Engineer: The target is a PHD-type domain-containing protein from Bilateria.

Target sequence: MPFFFFSFFFPHLAKKGPDGLALPNNYCDFCLGDSKINKKTSQPEELVSCSDCGRSGHPSCLQFTAVMMAAVKTYRWQCIECKCCNICGTSENDDQLLFCDDCDRGYHMYCLSPPMAEPPEGSWSCHLCLDLLKDKASIYQNQNS

Starting minibinder sequence: DPVEFLVEKFRYALSTTNIPEEYREIFEFHIELLRELSPEEVIELLEALLKEVNEKGGNKYNVKKLAQMMIREIAYAFLPEDQ

Analyst: Every structure and every effect on binding we discuss is predicted by computation, not measured.

Engineer: The first step is Lys65→Gln in the binder's helix 4. The lysine rests against target Ile80 and forms a salt bridge with Asp94. What happens?

Analyst: Predicted binding is essentially unchanged, so the starting design remains the reference, the best design so far. Glutamine keeps the Ile80 contact but loses the salt bridge. The binder shifts and gains contacts with target Gly122 and Phe10, which may compensate.

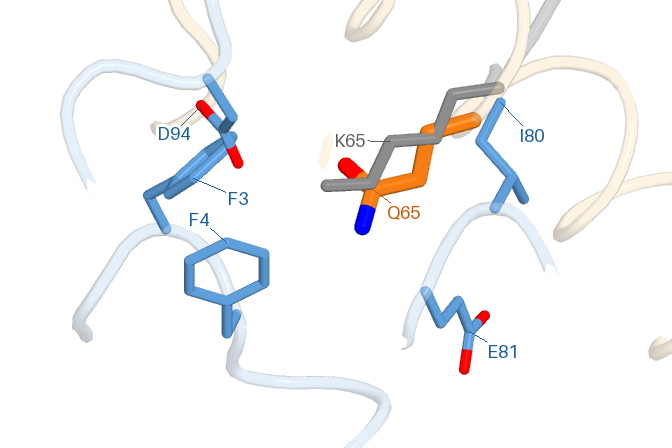
Lys65→Gln near target Ile80 and Asp94, with the old side chain gray, the new one orange and target residues blue. Dashes in these pictures mark polar contacts in a single prediction; the description keeps to bonds found in a majority of the models.

Engineer: What about Tyr61→Ile with Lys65→Arg, both in helix 4? The tyrosine touches target Ile80, Asp94, Leu97 and Phe99 and hydrogen-bonds to Ile80's backbone. The lysine meets Ile80 and Asp94.

Analyst: The pair is favored by the calculation and becomes the reference. Isoleucine touches the same residues as tyrosine, while arginine takes over the backbone hydrogen bond and keeps the salt bridge. In a shifted pose, binder Met69 and Glu73 reach target Phe6 and Phe10, and binder Lys60 loses its salt bridge to target Asp101. Arginine's branched tip plausibly serves two partners at once, but neither substitution can be credited alone.

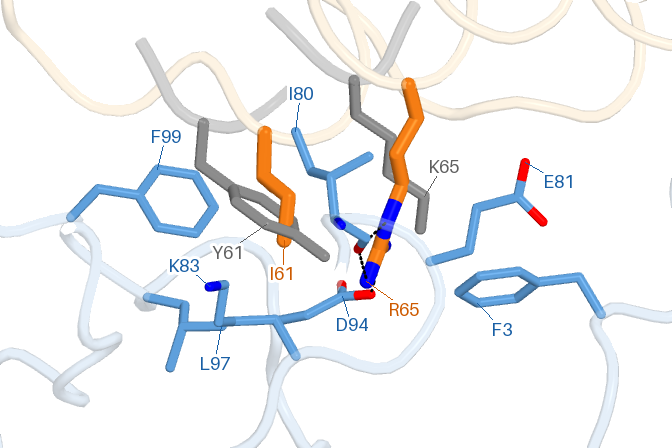
Tyr61→Ile and Lys65→Arg beside target Ile80, Asp94, Leu97 and Phe99.

Engineer: Binder Lys9, in helix 1, only grazes target Phe9. How does Lys9→Glu fare?

Analyst: It is expected to be a much weaker binder. Glutamate brushes target Phe8, while binder Arg72 and Tyr76 lose their packing against target Arg55 and Tyr27. The slight local contacts don't explain so large an effect.

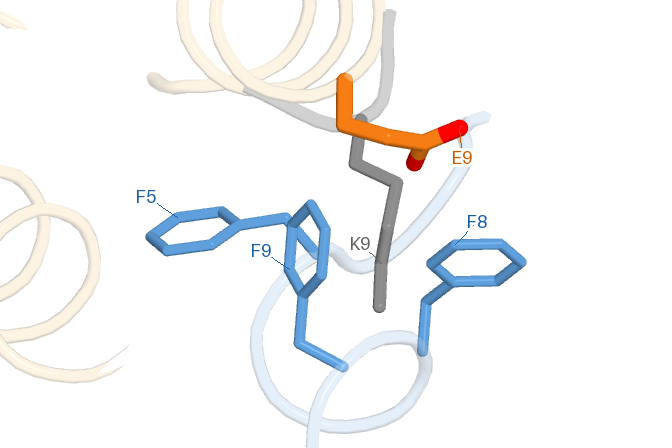
Lys9→Glu near target Phe5, Phe8 and Phe9.

Engineer: Next come Tyr12→Met in helix 1 and Arg72→Tyr in helix 4. Tyr12 has no consistent target contact. Arg72 lies against target Asp29, Phe30 and the similarly charged Arg55, and forms a salt bridge with Glu81.

Analyst: Predicted binding is sharply reduced, and the binder cannot be placed reliably. Removing a positive charge near two acidic residues is a plausible cause, though the substitutions aren't separated.

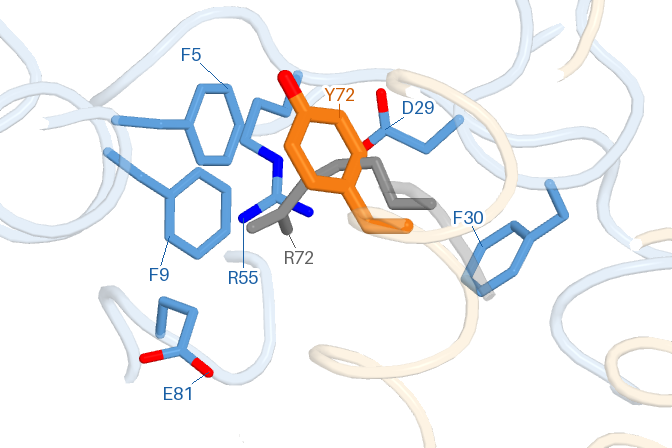
Arg72→Tyr with target Asp29, Phe30, Arg55 and Glu81.

Engineer: And Lys9→Phe, replacing the helix 1 lysine that skims target Phe9?

Analyst: That is predicted to be strongly deleterious. The ring meets target Phe8, but helix 4 loses contacts with target Phe6 and Phe10 and its salt bridge to Glu81. Both replacements of this lysine disturb helix 4 contacts, suggesting an indirect effect on how the binder sits.

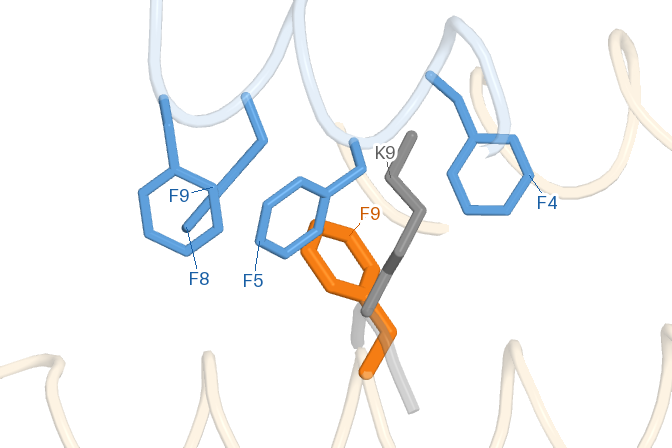
Lys9→Phe among target Phe4, Phe5, Phe8 and Phe9.

Engineer: Binder Leu79, in the loop after helix 4, lightly touches target Phe30 and Leu32. What does Leu79→Phe do?

Analyst: The calculation strongly disfavors it. Phenylalanine settles against Leu32, but the backbone hydrogen bond from binder Pro80 to target Lys39 disappears. The bulkier ring may displace the loop.

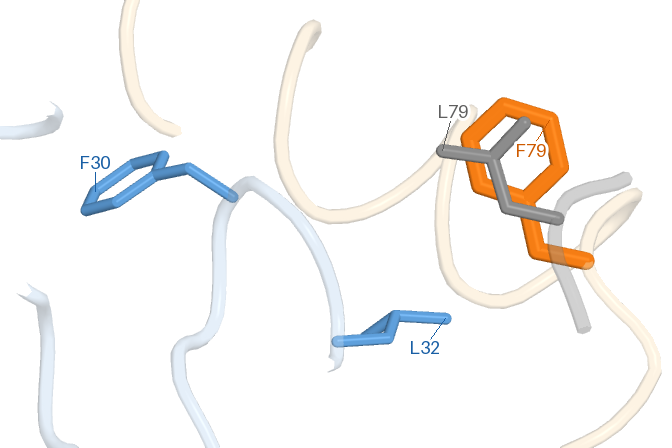
Leu79→Phe beside target Phe30 and Leu32.

Engineer: In helix 3, binder Glu47 forms a salt bridge with target Lys40 and a backbone hydrogen bond to Gln63. What about Glu47→Pro?

Analyst: Predicted binding is greatly reduced, with no dependable pose. Proline cannot make the salt bridge and tends to distort helices, and either could be responsible.

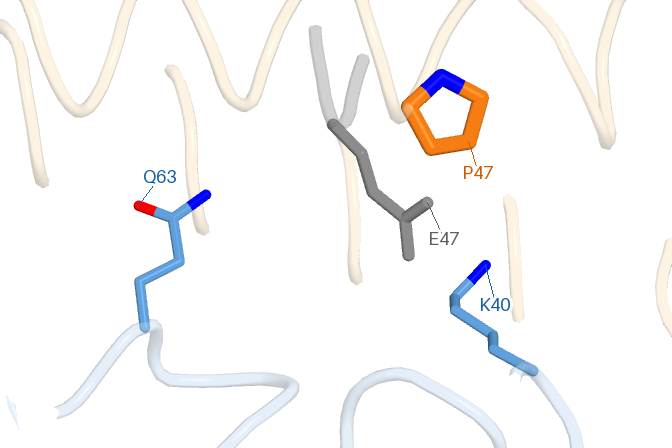
Glu47→Pro with target Lys40 and Gln63.

Engineer: This step combines Ala13→Met in helix 1 with Gln68→Met in helix 4. The alanine just reaches target Phe6, and the glutamine rests on target Phe30.

Analyst: The variant is expected to be a far weaker binder. Met13 meets target Phe8 and Met68 meets target Ile80. The pose shifts, and binder Ile61 loses touch with target Ile80 and Asp94. The new hydrophobic contacts may compete with the earlier arrangement, but neither substitution can be singled out.

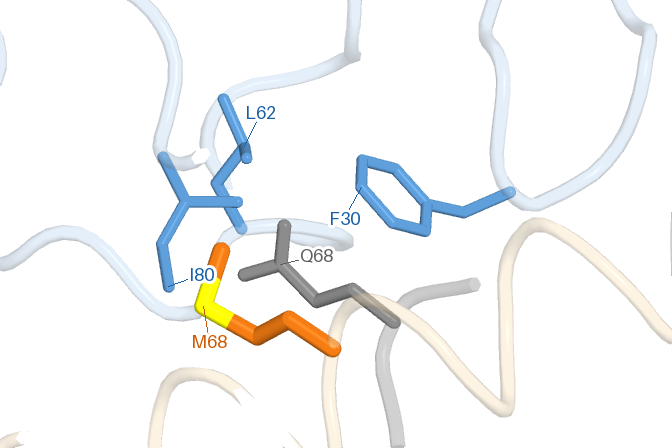
Gln68→Met near target Phe30, Leu62 and Ile80.

Engineer: Binder Ile61, early in helix 4, contacts target Ile80, Asp94, Leu97 and Phe99. How does Ile61→Gln compare?

Analyst: Predicted binding is improved, and the reference now carries Gln61 and Arg65. Glutamine stays against Phe99 and hydrogen-bonds to Leu97's backbone, which isoleucine's side chain cannot do. That bond may outweigh the reduced packing and two other losses: binder Asn59's hydrogen bond to target Asp95, and binder Arg65's salt bridge to target Asp94.

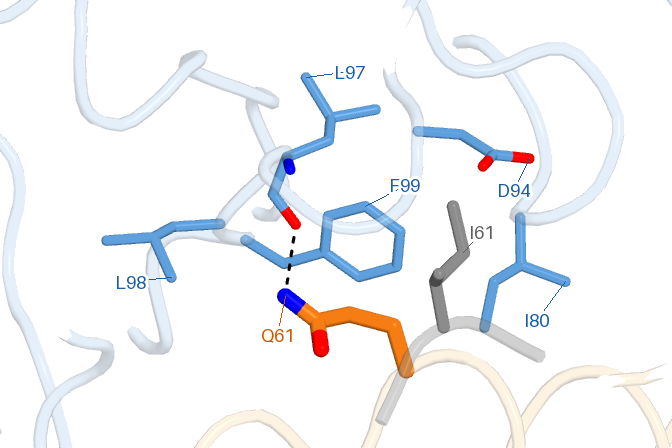
Ile61→Gln beside target Ile80, Asp94, Leu97 and Phe99.

Engineer: What about Leu50→Gln in helix 3 with Asn62→Asp in helix 4? The leucine leans on target Gln63, and the asparagine scarcely reaches target Phe5.

Analyst: Together they are predicted to be highly deleterious, and no trustworthy pose emerges. Lost hydrophobic packing or the added negative charge could contribute, but their effects can't be told apart.

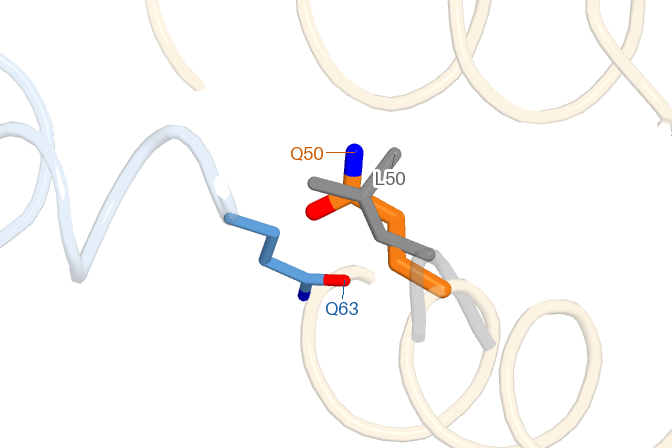
Leu50→Gln next to target Gln63.

Engineer: Binder Lys60, in the loop before helix 4, has no stable target contact in this reference. What comes of Lys60→Leu?

Analyst: It is heavily disfavored by the calculation. Leucine finds no steady partner either, and binder Leu6, Lys9 and Phe10 lose the contacts they make with target Phe10 in the reference. Nothing at position 60 explains that distant change.

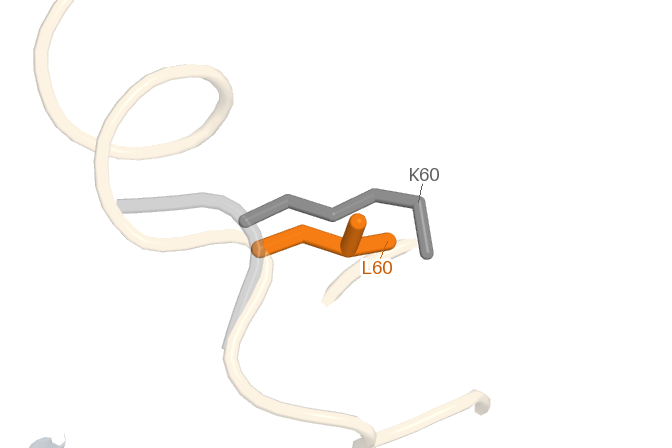
Lys60→Leu, with no target residue close enough to be drawn.

Engineer: Binder Tyr76, in helix 4, lies against target Tyr27, Asp29 and Leu32 and hydrogen-bonds to Asp29. What follows from Tyr76→His?

Analyst: The substitution is predicted to be roughly neutral, so the reference keeps tyrosine. Histidine preserves the hydrogen bond and the packing against Tyr27 and Leu32, suggesting that either polar ring suits this site. Elsewhere, contacts with target Asp94 and Asp95 form, while binder Gln61 loses its bond to target Leu97.

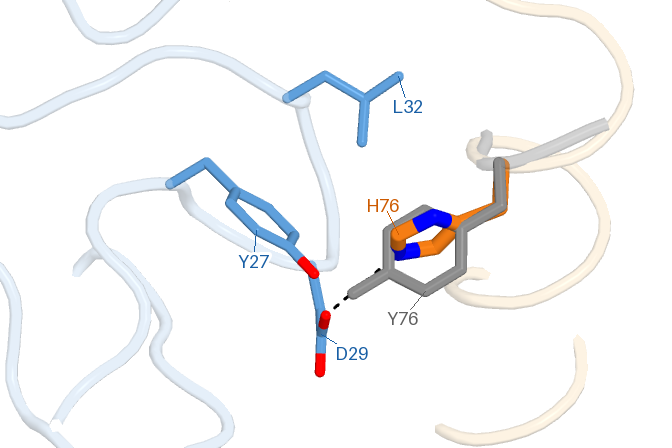
Tyr76→His with target Tyr27, Asp29 and Leu32.

Engineer: Its neighbor in helix 4, Ala75, touches target Leu32. How does Ala75→Met do?

Analyst: This is expected to be a much weaker binder, and its placement is uncertain. A small side chain probably lets the helix approach Leu32 more comfortably.

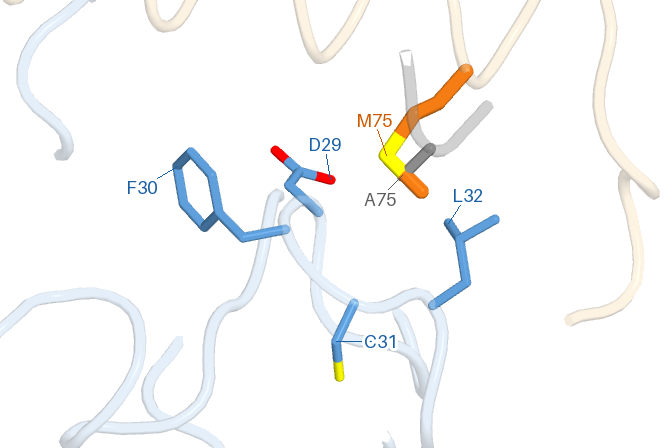
Ala75→Met near target Phe30, Cys31 and Leu32.

Engineer: Binder Lys56, in helix 3, makes glancing contact with target Glu121 and Gly122. What about Lys56→Asn?

Analyst: Predicted binding is markedly reduced. Asparagine still brushes Glu121, but the binder shifts and helix 1 loses its contacts with target Phe10. New salt bridges to target Asp94 and Asp29 apparently don't compensate. Losing a positive charge near Glu121 may matter, though the local contacts are thin evidence.

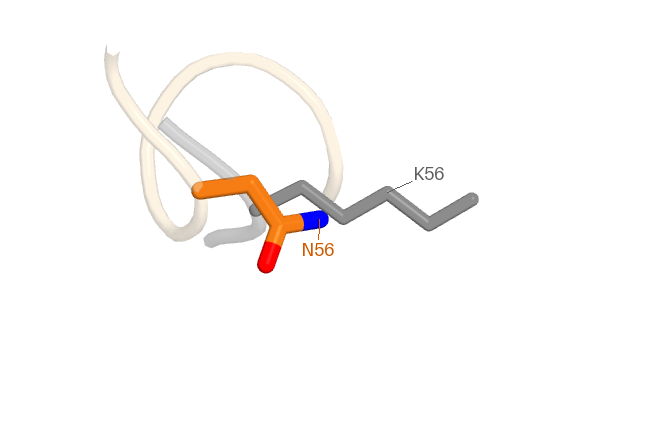
Lys56→Asn, with no target residue within drawing range.

Engineer: Leu79→Phe now appears on the reference containing Gln61. The loop leucine again sits at the edge of target Phe30 and Leu32.

Analyst: It is predicted to be strongly deleterious, this time without a reliable pose. Similar results in both backgrounds suggest that this loop accommodates the ring poorly.

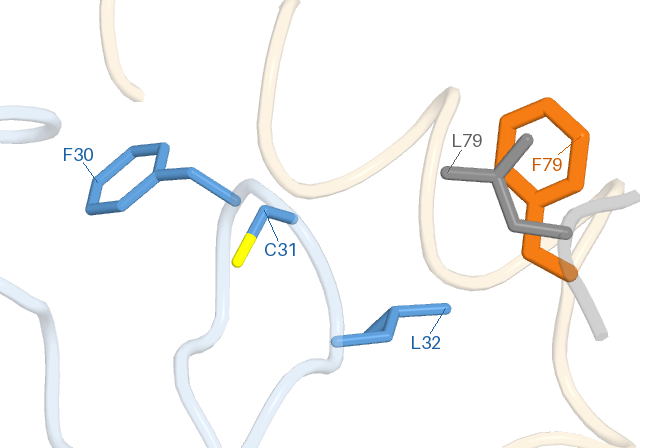
Leu79→Phe with target Phe30, Cys31 and Leu32.

Engineer: What about Gln61→Ile with Ala75→Met, at opposite ends of helix 4? The glutamine bonds to target Leu97's backbone and touches Phe99, while the alanine meets target Leu32.

Analyst: The calculation strongly disfavors the combination. Isoleucine contacts target Ile80, Leu97 and Phe99 without the hydrogen bond. Methionine spreads over target Phe30, Cys31 and Leu32, while binder Arg72 loses Phe30, perhaps through crowding. Each substitution alone also compares unfavorably with this reference, so both probably contribute.

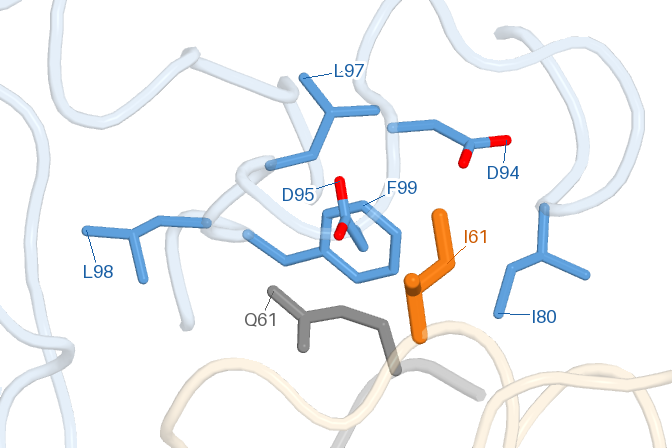
Gln61→Ile beside target Ile80, Leu97 and Phe99.

Engineer: In this reference, binder Ala13 in helix 1 nestles against target Phe6 and Phe9. What does Ala13→Phe give?

Analyst: Predicted binding is greatly reduced. The new ring finds no lasting target contact, the pose shifts, and helix 1 lets go of target Phe10. It is likely too large for the space alanine occupies.

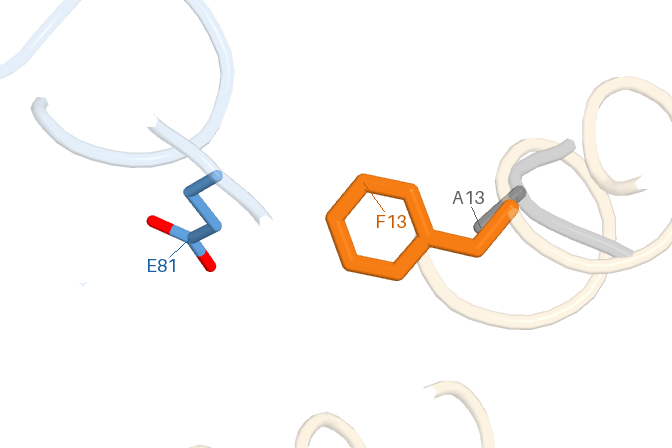
Ala13→Phe with target Glu81, the old binder laid onto the new pose.

Engineer: Binder Arg65, in helix 4, contacts target Phe5, Phe6 and Ile80 and hydrogen-bonds to Ile80's backbone. How does Arg65→Leu fare?

Analyst: It is expected to be a far weaker binder, with no convincing pose. Leucine is shorter and cannot donate that hydrogen bond, so hydrophobic character alone seems insufficient here.

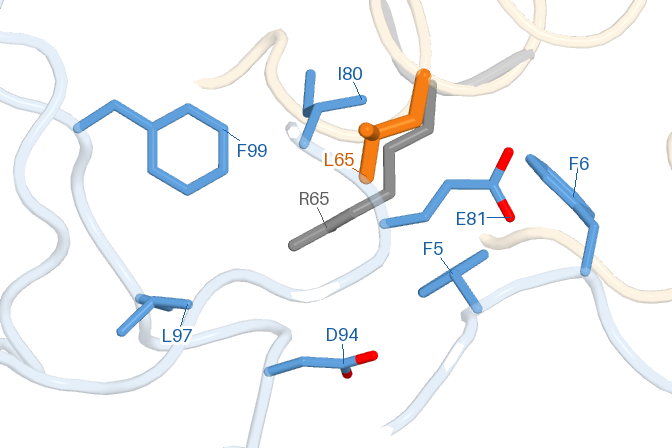
Arg65→Leu near target Phe5, Phe6 and Ile80, the variant laid onto the earlier design's pose.

Engineer: Which design is best overall?

Analyst: The one carrying Tyr61→Gln and Lys65→Arg relative to the start. It is expected to be a much stronger binder than the starting design, and its interface is modelled with confidence.

Final sequence: DPVEFLVEKFRYALSTTNIPEEYREIFEFHIELLRELSPEEVIELLEALLKEVNEKGGNKQNVKRLAQMMIREIAYAFLPEDQ

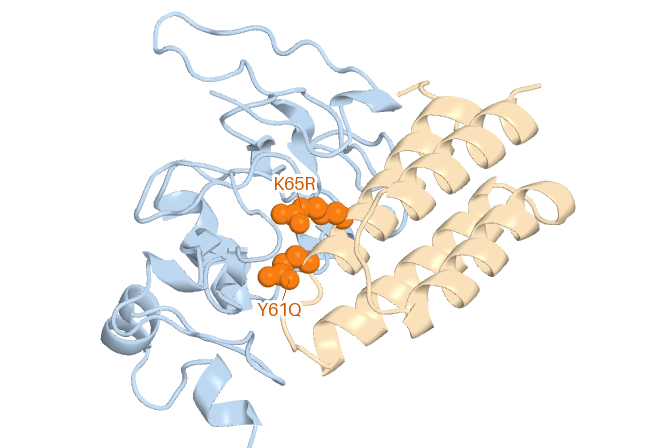
The final complex, with the target pale blue, the binder pale orange and the changed side chains, Gln61 and Arg65, as orange spheres.

Engineer: So what does this target want from a binder?

Analyst: The predictions favor a helix 4 whose side chains combine packing with polar bonds. Glutamine at 61 and arginine at 65 reach the target backbone at Leu97 and Ile80. Binder Arg72 pairs with target Glu81, and tyrosine or histidine at 76 bonds to target Asp29. Binder Gln68 and Ile71 cover target Phe30.

On the flanks, helix 1 and binder Met69 lie against the target's N-terminal phenylalanines, while helix 3 engages target Lys40 and Gln63 through Glu47 and its neighbors.

The predictions also favor small alanines at binder positions 13 and 75, leucine over phenylalanine at 79, and keeping the lysines at 9, 56 and 60, whose sparse contacts leave their importance unexplained. They argue against proline at 47, leucine at 65, and adding hydrophobic bulk simply because the nearby target surface is hydrophobic.